Engineer: The target is Darcynin: MSEPAPSQNITVFMLIKTTPAWLALPPKARFAFFDAHVRPLLAARPQVRLRYFDAEFYTARCTDVMMWETSDQSAYRAIVEELRETLFWDHYFQIVEIVPAVEDAYADHYDQDRIA

The starting nanobody, numbered sequentially along its chain, is: QVQLVESGGGLVQPGGSLRLSCAASGIDFENSVVGWYRQAPGKQRELVARSITEDRTNYADSVKGRFTISRDNDKSTVYLQMNSLKPEDTAVYYCNIKGLPEDTGEWTDSWGQGTQVTVSS

In silico complex, binder last:
């Protein structure tokens, strides 16, 4: 019997910044946009988790950080492809930077305790 | 209320051209995703072209290089220029707009009634 391949979790930090078009929306329309165009993408692919952080109080570089977590990178890419076909991408939010990372890969490689 | 009025369909010979228009009212057109879909008899409706923003467009592989979507935000109108038409392009073409209606605070997905395009010799 072959062993299953190790699961490779990836965390993707997507730094985004609101645009004047987004800020021109009333707050009700902003929440409705997420309900209509973002939440369904996540619901279709529950193996991808998203945490959403407000950053505008701490840096001028970005206004929000989206932390994506999954062991299914193709599901993550499908969400991004669909998100790029909405007004989210480069209309309501500028995509400032995308930083992929693997949690504690150094510790795992040497079979040591994770830092946290 | 969102209203979509399509025009420009018809009968054309293979290799010919047509330009479809769809005029929208009752919606924030400039901040809407607009596009064209088509449905041939016995087939599912499929995307033809989408304008996400003025500079960002998507095309079905079968129409790339032959069809061009464009928009005129001042006239709230989306166009589909169809060149080098083939018999397999025969279908009812539907205008679609996803945006925020002026009379509600809820994002919507609105469709036109369709316009027939027939390509035959």
């Amino acid at each position: 019997m072959s062993e299953p391949a190790p699961s490779q979790n990836i965390t993707v930090f997507m730094l985004i910044k609101t645009t004047p078009a987004w800020l021109a929306l009333p707050p009700k329309a902003r929440f409705a946009f997420f309900d209509a165009h973002v939440r369904p993408l996540l619901a279709a692919r529950p193996q991808v988790r998203l945490r959403y952080f407000d950053a505008e109080f701490y840096t001028a570089r970005c206004t929000d950080v989206m932390m994506w977590e999954t062991s299914d990178q193709s599901a993550y890419r499908a969400i991004v492809e669909e998100l790029r076909e909405t007004l989210f991408w480069d209309h309501y939010f500028q995509i400032v930077e995308i930083v992929p990372a693997v949690e504690d890969a150094y510790a795992d490689h040497y079979d040591q305790d994770r830092i946290a | 209320q969102v209203q979509l009025v399509e025009s420009g369909g018809g009968l054309v010979q293979p290799g010919g051209s047509l330009r479809l228009s769809c005029a929208a009212s009752g919606i924030d057109f400039e901040n809407s995703v607009v596009g064209w879909y088509r449905q041939a008899p016995g087939k599912q409706r499929e995307l033809v072209a989408r304008s996400i923003t003025e500079d960002r467009t998507n095309y079905a592989d079968s129409v790339k290089g032959r069809f061009t979507i464009s928009r005129d935000n001042d006239k709230s109108t989306v166009y589909l220029q169809m060149n080098s038409l083939k018999p397999e392009d025969t279908a009812v073409y539907y205008c679609n707009i996803k945006g925020l209606p002026e009379d509600t605070g809820e994002w919507t997905d609105s469709w036109g009634q369709g316009t027939q395009v027939t390509v035959s010799s």

Analyst: All structures and outcomes here are computed predictions, not measurements.

Engineer: The first candidate makes Lys98Asn, Gly105Leu and Trp107Phe in the binder's CDR3. Lys98 has no stable partner, Gly105 grazes target Ala32, and Trp107 hydrogen-bonds to the target's Ala29 backbone while covering Ala32, Phe33, Ala36, His37, Leu87 and Tyr92. What happens?

Analyst: Predicted affinity increases, and all three carry forward. Asn98 hydrogen-bonds to target His37, Leu105 rests against target Lys28, and Phe107 retains target Ala32, Phe33 and His37. Spreading contacts along this helix may outweigh the smaller ring, though no single substitution can take the credit.

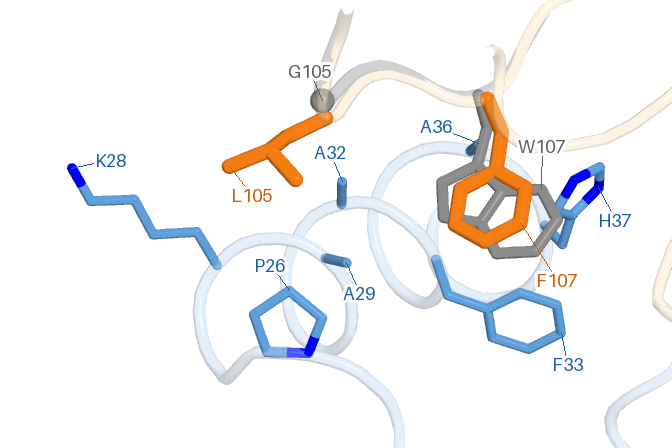
Trp107Phe and Gly105Leu near target Lys28, Ala32, Phe33 and His37, with old side chains gray, new ones orange and target residues blue. Here and below, any dashes link polar atoms that lie close in one sampled model; the text counts only contacts that most of the models share.

Engineer: What about Arg50Gly, Arg56Trp and Phe107Val? In CDR2, Arg50 forms a salt bridge with target Glu85, and Arg56 hydrogen-bonds to the target backbone at Thr86 and Trp89. Phe107 sits on the helix.

Analyst: Predicted binding is far weaker, with no reliable placement of the binder. Removing both arginines and the ring probably strips away polar and nonpolar anchors together.

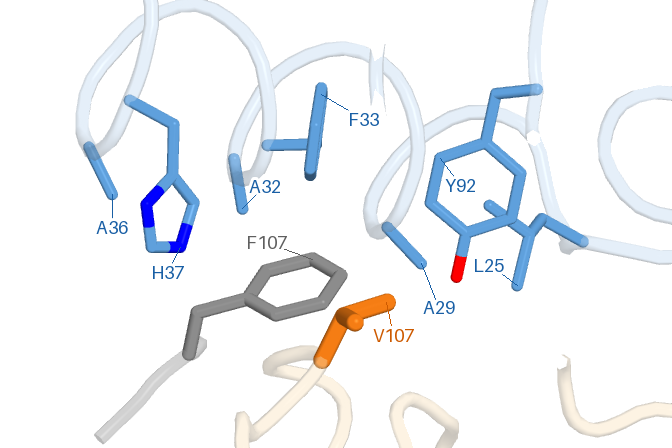
Phe107Val beside target Ala32, Phe33 and His37.

Engineer: And Glu30Ser with Asn58Lys? Glu30 in CDR1 has no lasting contact, and Asn58 in CDR2 only just reaches target Glu85.

Analyst: The pair is expected to help and joins the best design so far. Ser30 brushes target His91, while Lys58 lies against target Glu85 and forms a salt bridge. That added charge pairing is a plausible reason, although the two changes are not separated.

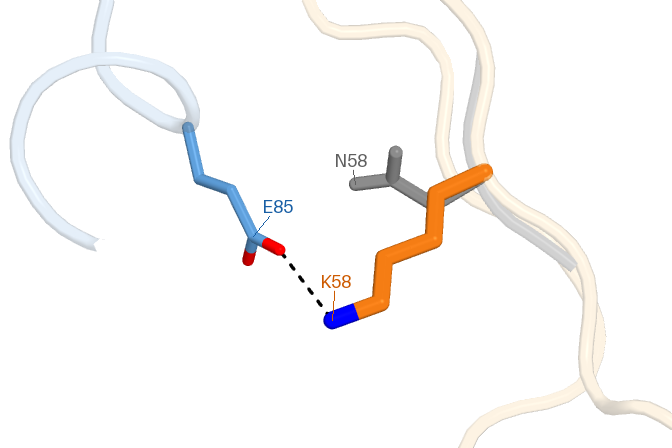
Asn58Lys beside target Glu85.

Engineer: Next come Ile52Leu and Leu100Phe. Ile52 leans on target Glu85 and Thr86, and Leu100 in CDR3 skims target Leu25 and Ala29.

Analyst: Predicted affinity decreases sharply. Leu52 keeps the same partners, and Phe100 meets target Leu25, Ala29 and Phe33. However, Arg56 loses its packing against target Trp89, and Phe107 trades target Ala32 for Ala36. The new shapes may unsettle neighboring anchors.

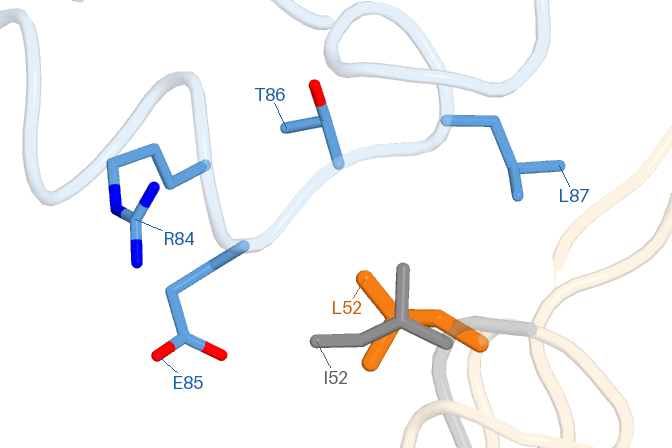
Ile52Leu near target Glu85 and Thr86.

Engineer: How do Thr57Ile in CDR2 and Pro101Asp in CDR3 fare? Neither original residue consistently touches the target.

Analyst: Predicted binding is stronger, so both stay. The new residues make no steady contact either, but Leu100 now settles against target Ala29, and Leu105 against target Pro26. An indirect effect on loop shape is possible.

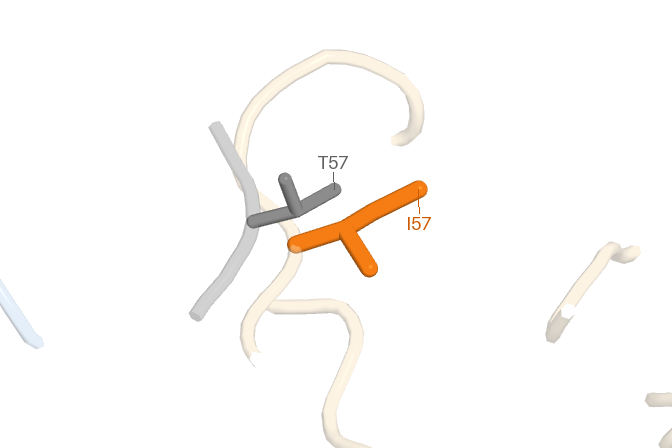
Thr57Ile, with no target residue near enough to draw.

Engineer: Consider Ile52Arg and Lys58His. Both old residues engage target Glu85, Ile52 through packing and Lys58 through a salt bridge.

Analyst: Together they are expected to hurt. Arg52 keeps the packing and hydrogen-bonds to the target backbone at Arg84, Thr86 and Trp89, but His58 loses the bridge. Binder Arg56 also ends up near target Arg84, so repulsion between like charges may add to the cost.

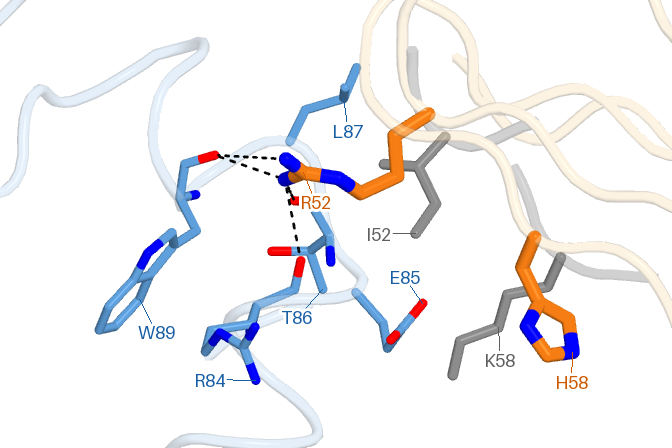
Ile52Arg and Lys58His near target Arg84, Glu85, Thr86 and Trp89.

Engineer: What of Arg50Asp with Leu100Phe? Arg50 holds target Glu85 by a salt bridge and a bond to its backbone, and Leu100 contacts target Ala29.

Analyst: There is a large decrease in predicted affinity. Asp50 loses contact, as might be expected of an acid facing another acid. Phe100 again reaches target Leu25, Ala29 and Phe33, while Leu105 leaves target Pro26 and Lys28, and Phe107 leaves target Ala32. Charge mismatch and crowding could both contribute.

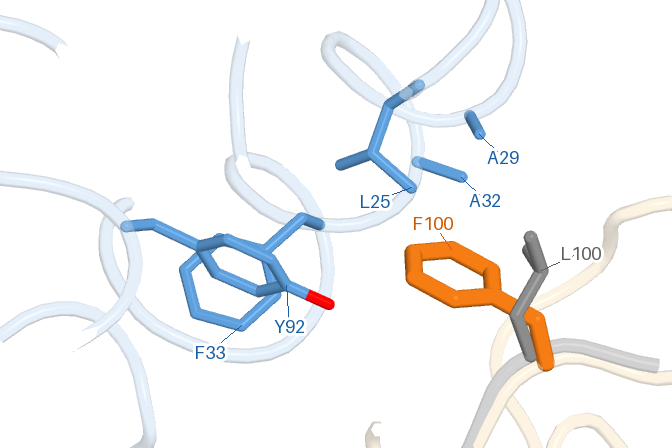
Leu100Phe near target Leu25, Ala29 and Phe33.

Engineer: Then Lys58Ser and Glu106Asp? Lys58 pairs with target Glu85, and Glu106 lightly touches target Lys28 and Ala32.

Analyst: Predicted binding is essentially unchanged, and neither is kept. Ser58 has no stable partner, and Asp106 grazes target Ala32. The Lys58 bridge therefore looks dispensable, which cautions against using it to explain the earlier outcomes.

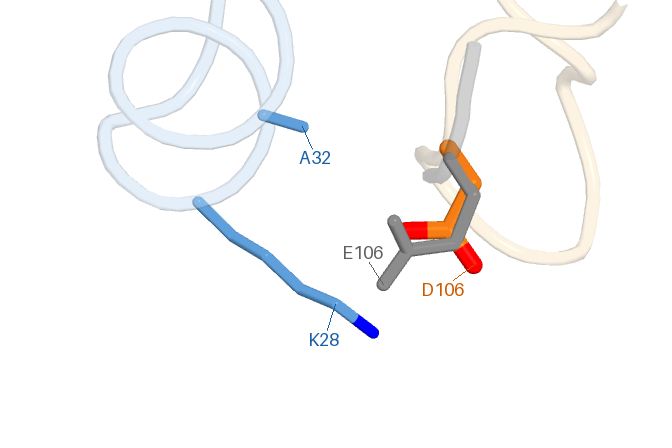
Glu106Asp beside target Lys28 and Ala32.

Engineer: Suppose the substitutions are Arg56His and Lys58Leu. Arg56 bonds to the target backbone at Arg84, Thr86 and Trp89, and Lys58 has that same bridge.

Analyst: Predicted affinity decreases. His56 keeps only the bond to target Arg84, and Leu58 scarcely reaches target Glu85. Since losing the bridge seems tolerable, the likelier cause is that histidine cannot match arginine's reach and array of hydrogen-bond donors.

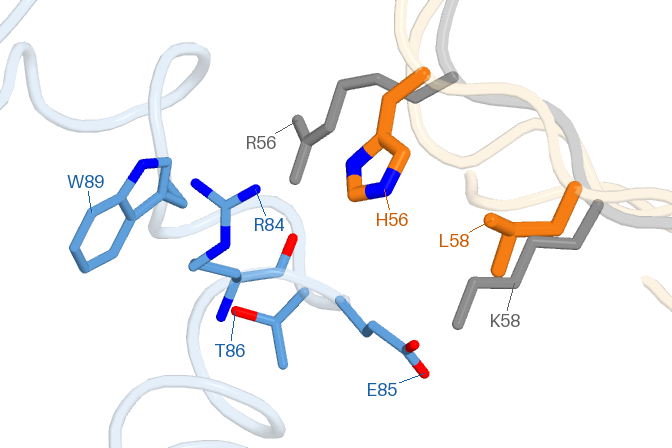
Arg56His and Lys58Leu near target Arg84, Glu85, Thr86 and Trp89.

Engineer: In CDR3, what about Thr104Asp, Leu105Asp and Phe107Trp? The Thr104 backbone bonds to target Lys28, Leu105 lies on target Pro26 and Lys28, and Phe107 covers target Ala32, Phe33 and His37.

Analyst: This candidate has weaker predicted binding. Asp104 preserves the backbone bond, but Asp105 makes only glancing contacts. Trp107 gains target Ala36, Leu87 and Tyr92 while losing Ala32, and Glu106 forms a salt bridge with target Lys28. Those gains may not repay the loss of leucine's nonpolar packing.

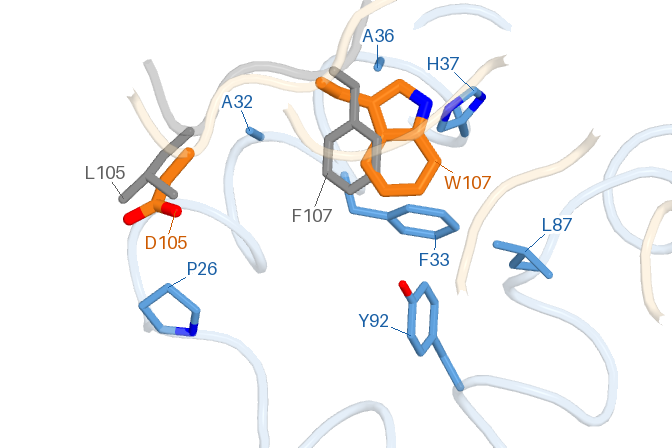
Phe107Trp and Leu105Asp near target Pro26, Ala32, Phe33 and His37.

Engineer: And Arg56Tyr with Phe107Met? They replace the arginine bonded to the target backbone and the ring on the target helix.

Analyst: They are expected to hurt badly, and no dependable pose emerges. Tyrosine probably cannot reproduce arginine's bonds, and flexible methionine may be a poor stand-in for a flat ring.

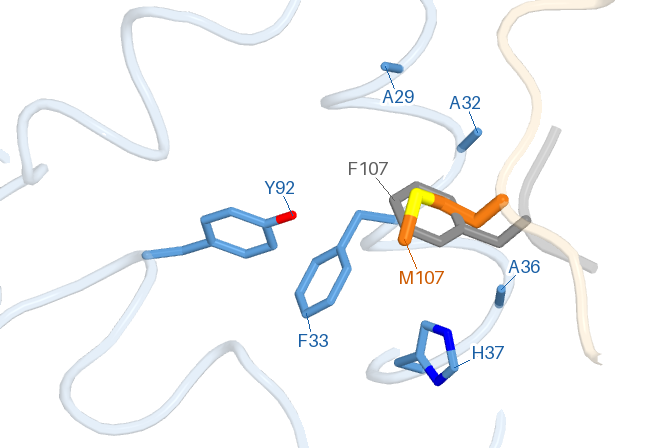
Phe107Met near target Ala32, Phe33 and His37.

Engineer: How about Asp28Thr and Asn31Trp in CDR1? Asp28 brushes target Leu25, and Asn31 hydrogen-bonds to target His91.

Analyst: Predicted binding is much weaker, and the binder's position is too uncertain to assign contacts. Tryptophan may be too bulky for this polar site, though the loss of Asp28 could also matter.

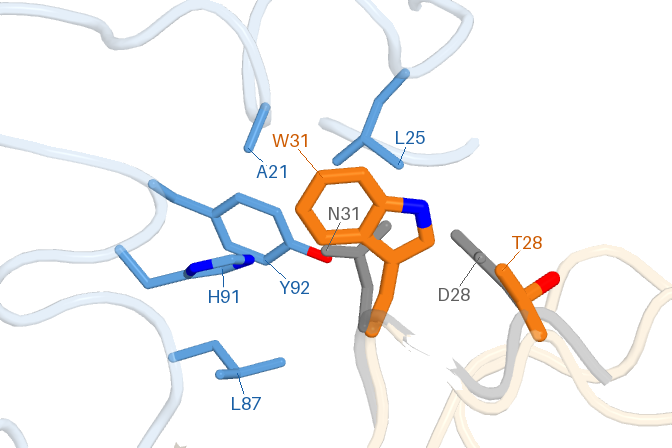
Asn31Trp and Asp28Thr near target Leu25, His91 and Tyr92.

Engineer: What follows from Asn31Tyr and Phe107Leu, given Asn31's bond to target His91 and Phe107's seat on target Ala32, Phe33 and His37?

Analyst: Predicted affinity decreases steeply, and the binder shifts. Tyr31 lies against target Pro20, Ala21 and Ala24, with a backbone bond to target His91, while Leu107 meets target Leu25 and Phe33. Ile52 and Lys58 lose target Glu85, and Asn98 loses target His37. New contacts, including an Arg56 salt bridge to target Asp90, apparently fail to compensate.

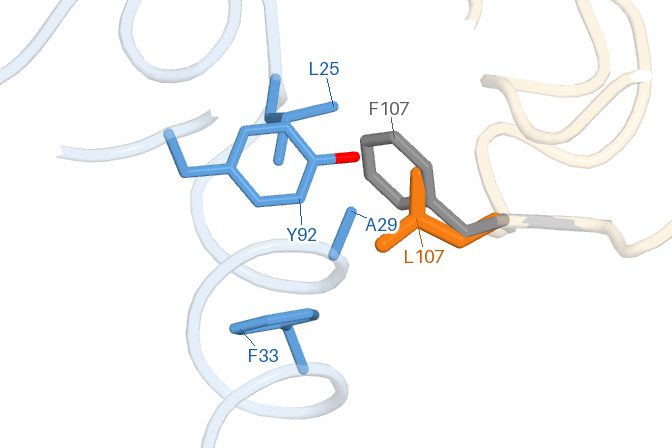
Phe107Leu near target Leu25 and Phe33, with the old binder overlaid on the new pose.

Engineer: What does Phe29Leu do alone? Binder Phe29 in CDR1 has no persistent target contact.

Analyst: Predicted affinity increases, making this the best design so far. Leu29 has no steady contact either, but Asn31 switches its hydrogen bond from target His91 to Tyr92, and Thr53 packs against target His91. The smaller side chain may let the loops settle differently.

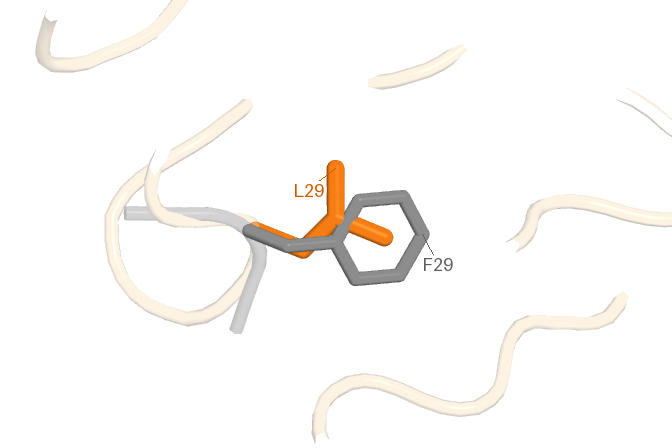
Phe29Leu, with no target residue close enough to show.

Engineer: And Phe107Leu by itself, removing the ring from target Ala32, Phe33 and His37?

Analyst: Predicted binding is weaker. Leu107 retains only target Ala32, and Thr104 and Leu105 both let go of target Lys28, although Glu106 gains a salt bridge to it. This isolated change suggests that the ring both covers the helix and positions the surrounding loop.

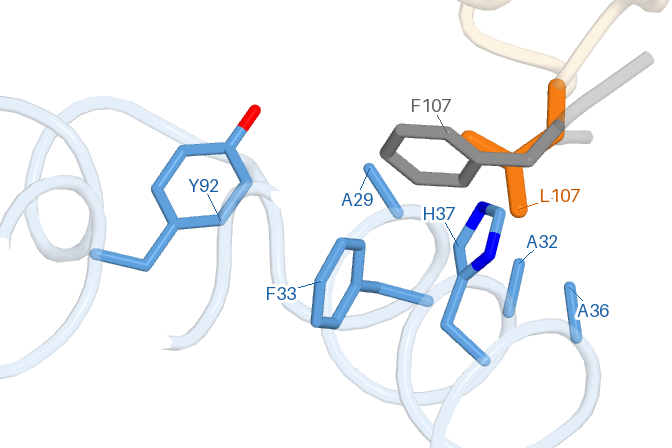
Phe107Leu beside target Ala32, Phe33 and His37.

Engineer: What about Ile52Met with Phe107Trp? Ile52 rests on target Glu85, and Phe107 has those same helix contacts.

Analyst: The combination is expected to hurt. Met52 still touches target Glu85, while Trp107 keeps the ring's partners and adds target Ala36, Tyr92 and a bond to the Ala29 backbone. The contacts do not explain this result.

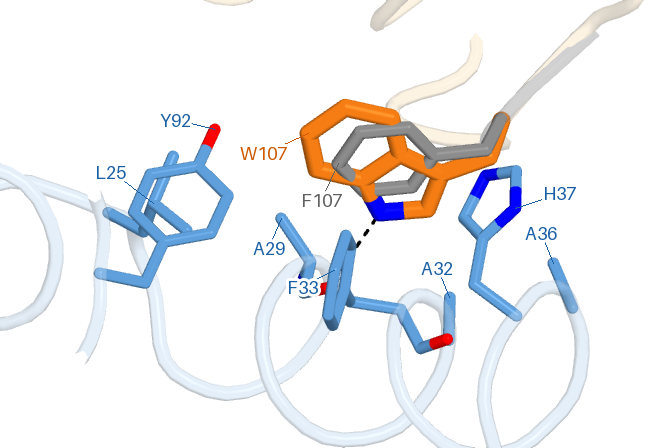
Phe107Trp near target Ala29, Phe33, Ala36, His37 and Tyr92.

Engineer: Take Ser32Phe, Arg50Phe and Phe107Met. Binder Ser32 skims target Leu87, Arg50 grips target Glu85, and Phe107 lies on the helix.

Analyst: Predicted affinity decreases greatly, leaving no trustworthy pose. Losing the salt bridge and the ring at 107 is a likely cause, and added bulk at binder position 32 may contribute.

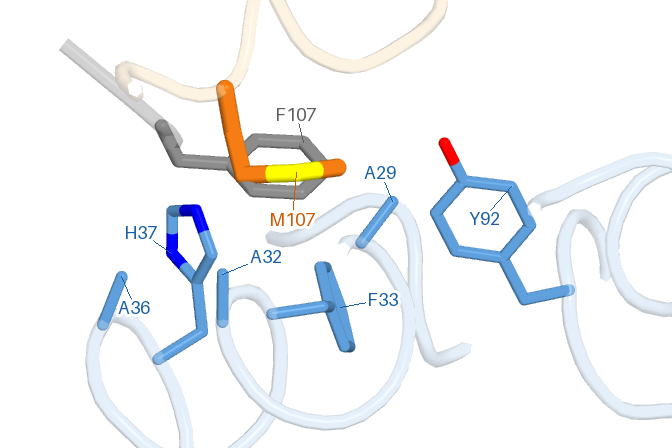
Phe107Met beside target Ala32, Phe33 and His37.

Engineer: Which design is best overall?

Analyst: It carries Phe29Leu, Glu30Ser, Thr57Ile, Asn58Lys, Lys98Asn, Pro101Asp, Gly105Leu and Trp107Phe. Its interface is confidently modelled, and its predicted binding is far stronger than the starting nanobody's. Its sequence is: QVQLVESGGGLVQPGGSLRLSCAASGIDLSNSVVGWYRQAPGKQRELVARSITEDRIKYADSVKGRFTISRDNDKSTVYLQMNSLKPEDTAVYYCNINGLDEDTLEFTDSWGQGTQVTVSS

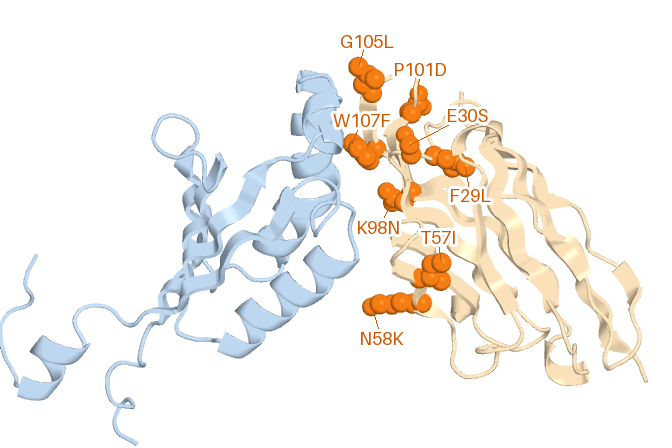
The final complex, with the target pale blue, the binder pale orange and side chains that differ from the start as orange spheres.

Engineer: So what does this target want from a binder?

Analyst: The predictions favor arginines in CDR2, with Arg50 pairing with target Glu85 and Arg56 bonding to the target backbone at Arg84, Thr86 and Trp89. Ile52 supplies packing beside them, while Lys58 appears optional. Val33, Thr53 and a small, polar Asn31 meet target Leu87, His91 and Tyr92, respectively.

In CDR3, they favor Phe107 on target Ala32, Phe33 and His37, supported by polar Asn98 and nonpolar Leu100 and Leu105. Residues without direct contacts, such as Leu29, can matter too.

They disfavor leucine at binder position 107. Candidates that replace either arginine or Ile52, put large rings at 31 or 100, or place an acid at 105 also have weaker predicted binding, though always alongside other substitutions. Extra contacts seem to offer little when they displace existing anchors.